The target was the probable Fe(2+)-trafficking protein of Coxiella burnetii.

Target sequence: MTRRIICQKLGKEADALNYSPYPGELGERIYNHISEQAWQAWLSHQTMLINEYRLSLIDPKARQFLEQEMINFLFGTGSEKPAGYTSEKE

Starting minibinder sequence: SNSGRISKKFFEGLRWLHKRQMESFEDVGASPELVREFERFMREIMAEARRKAKTMSDEEFLKEMEARFKKEFGDEPQVINTFTQFVRYVQ

Here is the predicted structure of the unmutated complex.
């Protein structure tokens, strides 16, 4: 049975994830409110951040940064269009 | 002291990493080549962890593991995500 949810990121009904993709309470929140499509978009964005900033995943500050960016991307408005990143180069 | 020893929790973490990543591969329909490369990496890492279990700490081994991981899978978003969760699990 495929779960369908109103994806908070997309603002419309979409296919949900098959399991919680992240540990803890935040993972439950993502599982309940974020579509598979939006999650895949976040994963691509995260890879770009890791490569562009050369983040070390074993550095707690890097993991905190990525977690904050995940929250902003999925549930906030800042990660969709960071004014500083796009307005100056493009 | 314990600074030169890879912990039992770390080995459990490696098994968790393998299992969780295989689940993710099934979910996204990863190519057979990517799956094979990941399983080879895990076999090599497990063997290395066993050889260095009494001469390296979890933190030292994780640093070496990450360097290899990024070189081999740095452009695979699903693999990067599961590895990040593994790091949280073992720390």
């Amino acid at each position: 049975m495929t779960r369908r949810i109103i994806c908070q990121k997309l603002g419309k009904e979409a296919d949900a994830l098959n399991y919680s993709p992240y540990p803890g309470e935040l993972g439950e929140r993502i599982y309940n409110h974020i579509s598979e499509q939006a999650w895949q978009a976040w994963l691509s964005h995260q890879t770009m951040l890791i490569n562009e900033y050369r983040l070390s995943l074993i550095d707690p500050k890097a993991r905190q940064f990525l977690e904050q960016e995940m929250i902003n991307f999925l549930f906030g408005t800042g990660s969709e269009k960071p004014a500083g990143y796009t307005s100056e180069k493009e | 002291s314990n600074s030169g020893r890879i912990s039992k929790k770390f080995f459990e973490g490696l098994r968790w990493l393998h299992k969780r990543q295989m689940e993710s591969f099934e979910d996204v329909g990863a190519s057979p080549e990517l799956v094979r490369e990941f399983e080879r990496f895990m076999r090599e890492i497990m063997a290395e962890a066993r050889r260095k279990a009494k001469t390296m700490s979890d933190e030292e081994f994780l640093k070496e593991m990450e360097a290899r991981f990024k070189k081999e899978f740095g452009d695979e978003p699903q693999v990067i995500n599961t590895f990040t969760q593994f790091v949280r699990y073992v720390q």

All structures and outcomes described here were computed, and none was measured.

The first candidate carried P77N/Q91E, and its predicted affinity fell far below that of the starting design, which served as the baseline. Binder Pro77, in helix 4, had rested against target Leu43 and Ser44, while the binder's terminal Gln91 had hydrogen-bonded to target Arg63. The candidate could not be placed reliably on the target, so its contacts were uncertain, and the effects of the two substitutions could not be separated.

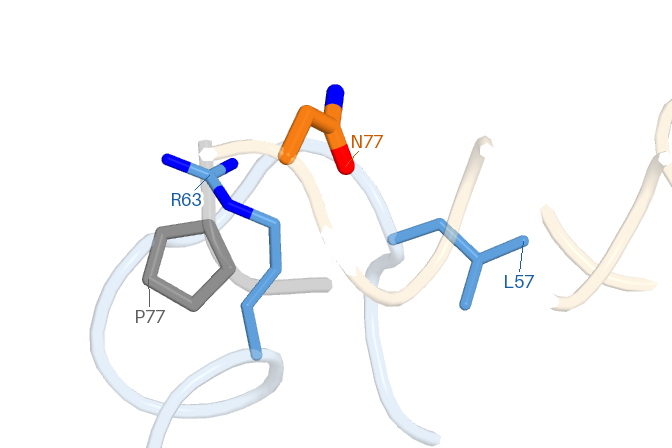
P77N near target Leu57 and Arg63, with the old binder overlaid on the new pose (old side chain gray, new side chain orange, target residues blue). Only one of the repeated predictions is pictured each time, with dashes for its possible hydrogen bonds; only those that persist from model to model count as bonds in the text.

P77K alone was predicted to make the binder far inferior to the baseline. A long, charged side chain replaced the compact ring beside target Leu43 and Ser44, and again no dependable binding mode emerged. Lysine may have suited this partly nonpolar helical surface poorly, or proline's rigidity may have been needed to shape the binder's backbone.

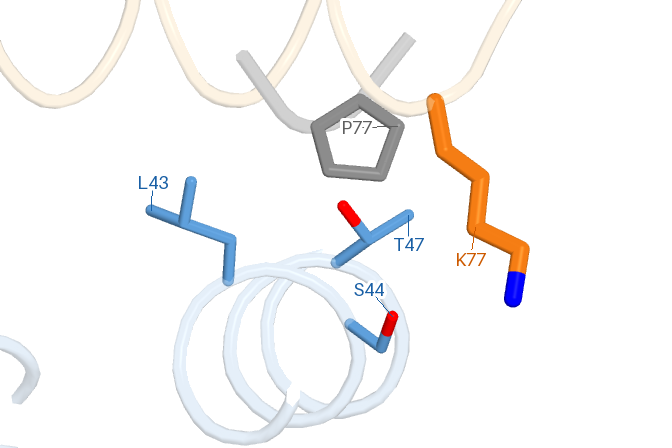
P77K with target Leu43, Ser44 and Thr47.

Modelling of L62V/R88Q indicated impaired binding. Binder Leu62, in helix 3, had contacted target Ile58. Binder Arg88, in helix 4, had formed a salt bridge with target Glu67 and hydrogen bonds to target Tyr22 and the Arg63 backbone, although it lay against that arginine's like charge. Both replacements were shorter and might have lost these contacts, but the modelled complex was too uncertain to tell.

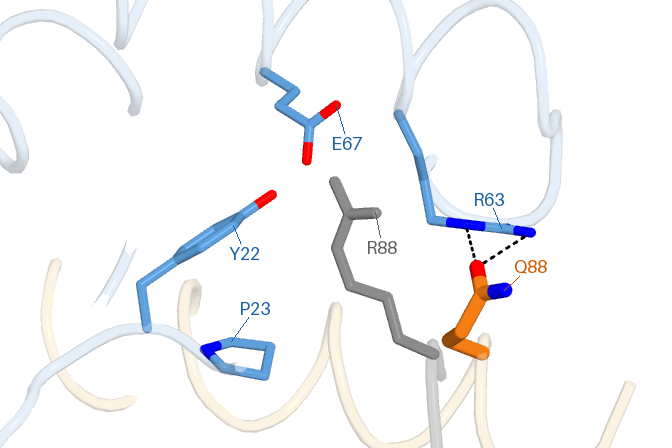
R88Q with target Tyr22, Pro23, Arg63 and Glu67.

With P77Q, computed affinity dropped sharply, and the binder's placement was again unreliable. Asparagine, lysine and glutamine had now all appeared at this position in much poorer candidates. Since glutamine is neutral, the loss of proline's shape or backbone constraint was a likelier common cause than charge.

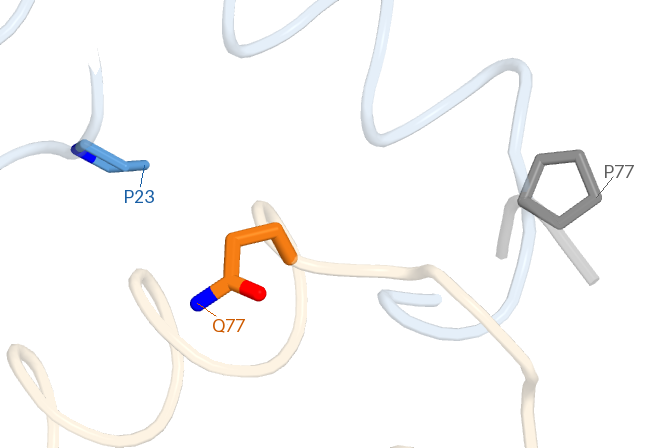
P77Q near target Pro23, with the old binder overlaid on the new pose.

K70M/Q85L was predicted to make the binder far superior, and this candidate became the baseline. In helix 3, binder Lys70 had hydrogen-bonded to the backbone of target Leu55, whereas Met70 only grazed target Ile50 and Asn51. In helix 4, binder Gln85 had bonded to the backbone of target Pro21 and touched Pro23, whereas Leu85 lay against target Tyr22. Elsewhere, hydrogen bonds appeared from binder Arg20 to target Tyr19 and from the binder's Gly74 backbone to target Asn51. Nonpolar side chains plausibly suited these hydrophobic surroundings because they cost less to remove from water, though neither substitution was tested alone.

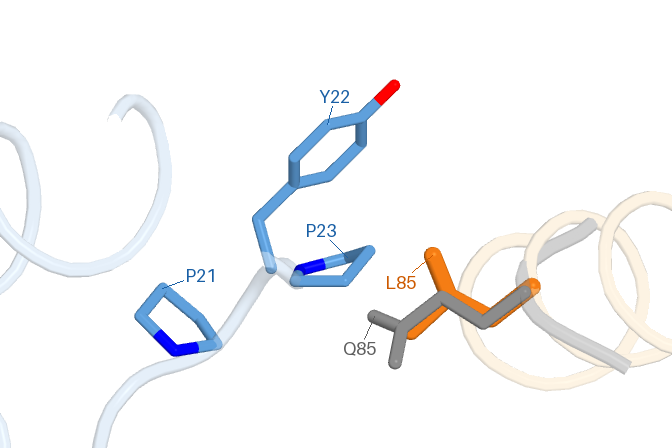
Q85L with target Pro21, Tyr22 and Pro23.

For R88Y, the model indicated essentially unaltered binding, and the baseline was retained. Binder Arg88 gave up its hydrogen bond to target Tyr22 and its salt bridge with Glu67, and the new ring settled against target Pro23. Binder Thr84 and Val87 gained contact with target Leu57, while binder Gln91 lost its bond to target Arg63. Added nonpolar contact may have balanced the polar losses.

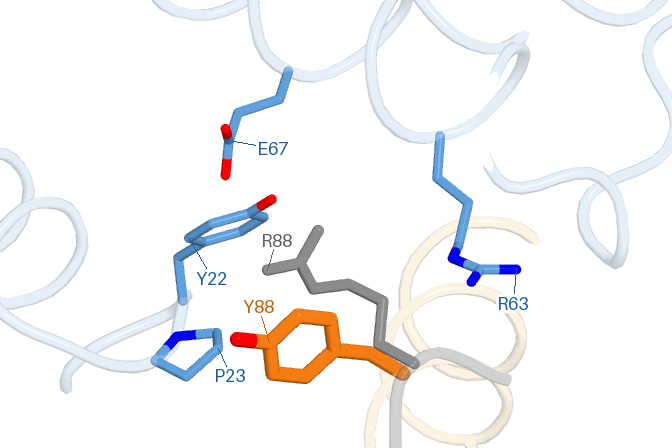
R88Y with target Tyr22, Pro23, Arg63 and Glu67.

The next candidate carried N81Q, which improved predicted affinity and was kept. Binder Asn81, in helix 4, had contacted target Leu43. Gln81 preserved that contact, reached target Trp39 and hydrogen-bonded to target Gln46. The extra methylene probably let the amide reach a partner on the target helix while covering more hydrophobic surface, outweighing the loss of contact between binder Arg20 and target Tyr19.

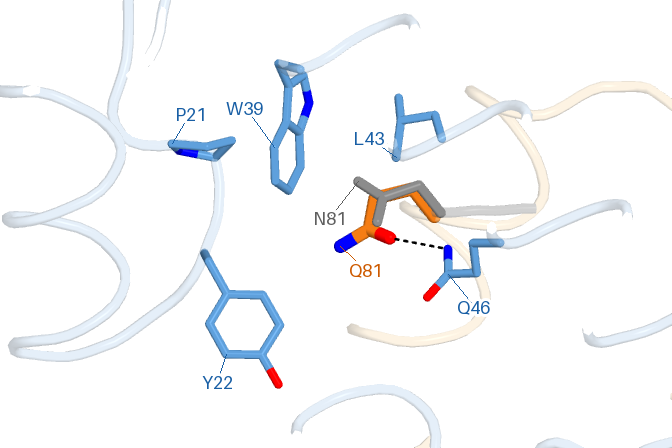
N81Q with target Pro21, Tyr22, Trp39, Leu43 and Gln46.

In expected binding, E66H left the binder on par with the baseline, and the candidate was set aside. Like the glutamate, binder His66 in helix 3 lay along target Ser56, Leu57 and Ile58 and bonded to the Leu57 backbone, but it lacked the hydrogen bond to Ser56. A salt bridge formed between binder Asp75 and target Lys89 as the one between binder Arg88 and target Glu67 disappeared, suggesting a roughly even exchange.

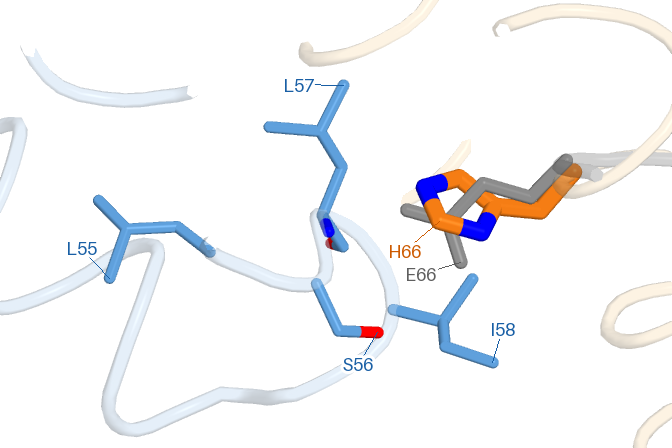
E66H with target Leu55, Ser56, Leu57 and Ile58.

Modelling of D27S/E66H/T84I indicated improved binding, and all three substitutions entered the baseline. Binder Ser27, in helix 1, sat against target Tyr19, which the aspartate had only brushed, and binder His66 still covered target Ser56 to Ile58. In helix 4, binder Ile84 turned threonine's marginal contact with target Leu57 and Arg63 into close packing. Binder Arg20 also gained a hydrogen bond to the backbone of target Ser20. Because E66H alone had been neutral, the gain probably involved the larger nonpolar group at position 84, the change at position 27, or both.

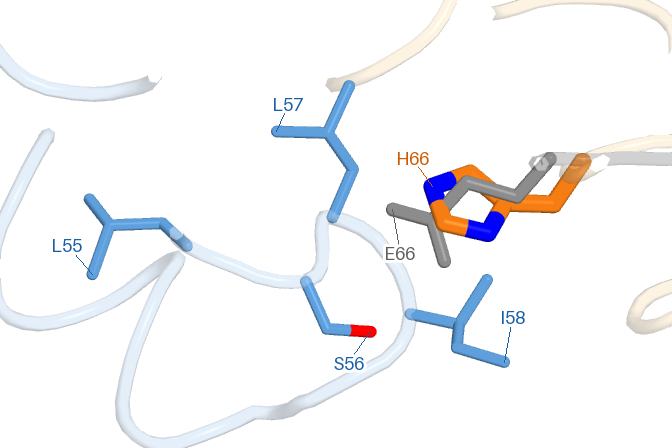
E66H in the triple substitution, with target Leu55, Ser56, Leu57 and Ile58.

With L85M, computed affinity was about the same, so leucine stayed. Binder Leu85 had by now engaged both Tyr22 and Pro23 of the target. Methionine shifted to target Pro21, while binder Arg88 came to rest on target Tyr22. This ring-rich target loop appeared to accept either hydrophobic side chain.

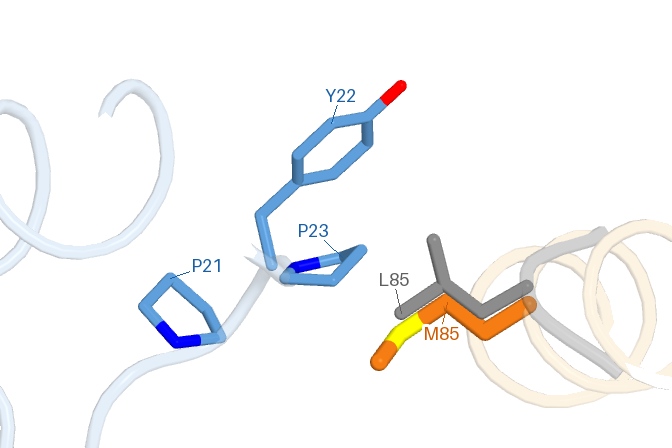
L85M with target Pro21, Tyr22 and Pro23.

S24V made the binder superior to the baseline in predicted binding and was carried forward. Binder Ser24, in helix 1, had made no consistent contact with the target, whereas Val24 leaned against target Tyr19. The small branched hydrocarbon presumably gave the aromatic ring a nonpolar surface that serine could not offer.

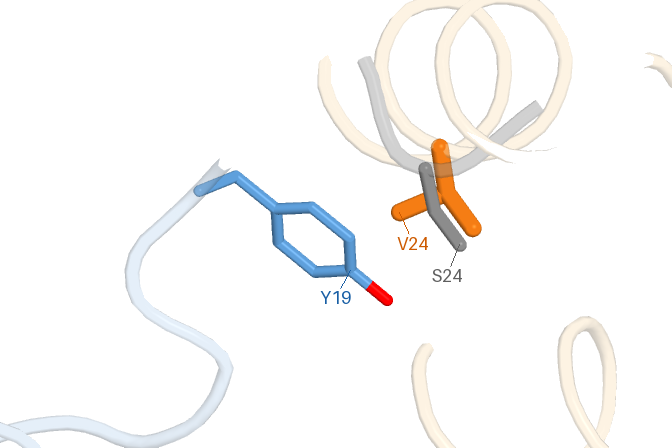
S24V with target Tyr19.

For V28L/H66W/Q78H, the model indicated impaired binding, and none of the substitutions was kept. Binder Leu28, like the valine before it, made only glancing contact near target Gln40. Binder Trp66 still touched target Ser56 and Ile58 but lost both the packing and the backbone hydrogen bond that histidine made with target Leu57 in the baseline. Binder His78 traded glutamine's hydrogen bond to target Gln40 for contact with Gln40 and Leu43. Binder Met70 and Pro77 also parted from target Leu57 and Ser44, respectively. The bulky indole may have fitted the target loop poorly, but its effect was not isolated.

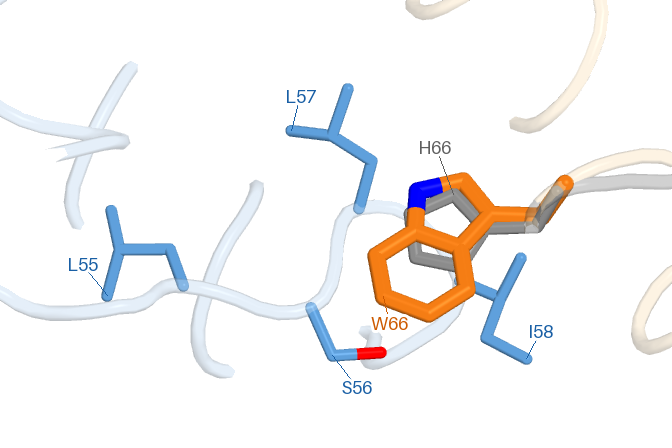
H66W with target Leu55, Ser56, Leu57 and Ile58.

The candidate bearing E26D/I80V/Q81H had lower predicted affinity and was not adopted. Binder position 26 had no persistent target contact with either side chain. Binder Ile80 had rested on target Thr47, whereas the shorter valine merely skimmed target Ile50 and Leu57. Binder His81 stayed against target Trp39 and Leu43, added Tyr22, and hydrogen-bonded to the target's Pro21 backbone instead of Gln46. Among other shifts, binder Ser27 and Pro77 lost contact with target Tyr19 and Ser44, respectively. Looser packing along the target helix was one possible cause.

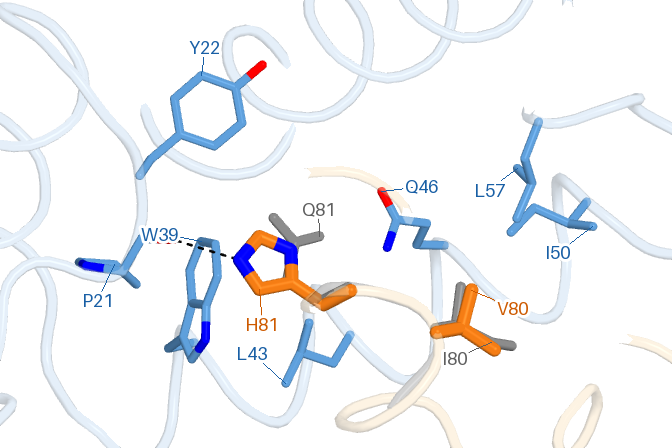
Q81H and I80V with target Pro21, Tyr22, Trp39, Leu43, Gln46, Ile50 and Leu57.

Q81H/R88L was expected to bind on par with the baseline, which was retained. Binder His81 again contacted target Trp39 and Leu43 and bonded to the Pro21 backbone. Binder Leu88 replaced arginine's hydrogen bond and salt bridge with nonpolar contacts to target Tyr22 and Pro23, echoing R88Y. Histidine therefore seemed tolerable at position 81, pointing toward I80V in the preceding candidate, although an effect of E26D there or compensation by R88L here could not be excluded.

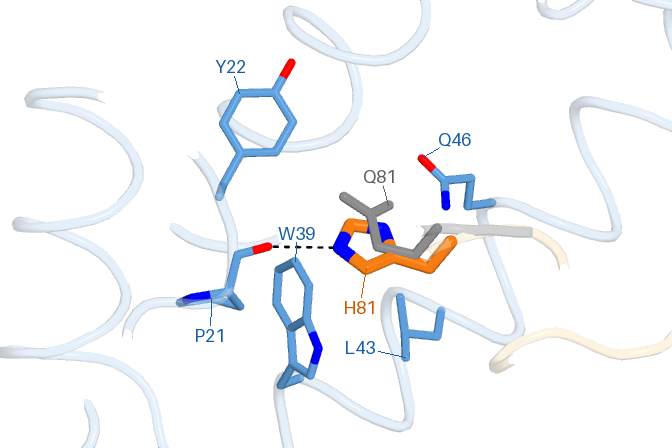
Q81H with target Pro21, Tyr22, Trp39, Leu43 and Gln46.

The best design overall carried S24V/D27S/E66H/K70M/N81Q/T84I/Q85L. It was predicted to bind far better than the starting design, and its interface was modelled with confidence.

Final sequence: SNSGRISKKFFEGLRWLHKRQMEVFESVGASPELVREFERFMREIMAEARRKAKTMSDEEFLKEMHARFMKEFGDEPQVIQTFILFVRYVQ

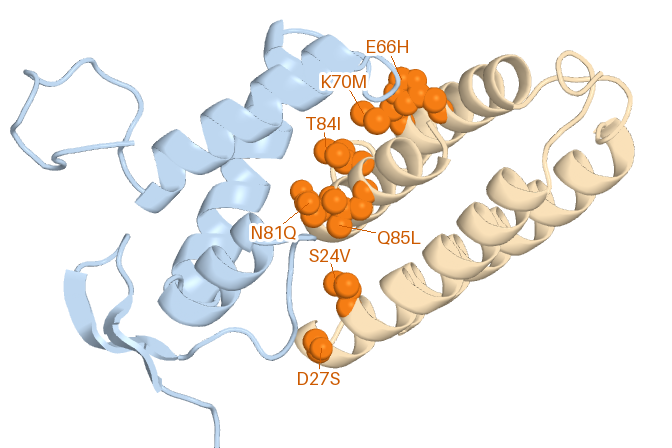
The final complex, with the target in pale blue, the binder in pale orange and the side chains that differ from the start as orange spheres.

Taken together, the predictions favored a largely nonpolar face on binder helix 4, supported by well-placed hydrogen bonds. Along the target helix, they favored binder Pro77 against target Leu43 and Ser44, binder Ile80 against target Thr47, and binder Gln78 bonded to target Gln40. Binder position 81 called for a polar side chain long enough to reach target Trp39 and a hydrogen-bond partner, as glutamine did with target Gln46. Hydrophobic residues were favored facing the target's loops, with binder Met70 and Ile84 on target Leu57, leucine or methionine at binder position 85 on target Pro21 to Pro23, and binder Val24 on target Tyr19. Of the retained substitutions, only N81Q and S24V gave predicted gains in isolation.

The predictions were more permissive at binder position 66, where glutamate or histidine could cover target Ser56 to Ile58, and at binder position 88, where packing against target Pro23 could apparently replace the salt bridge. They argued most strongly against exchanging binder Pro77 for a polar or charged residue. With less certainty, because the substitutions came in groups, they also disfavored tryptophan at binder position 66, a shorter side chain at position 80 and the L62V/R88Q pair.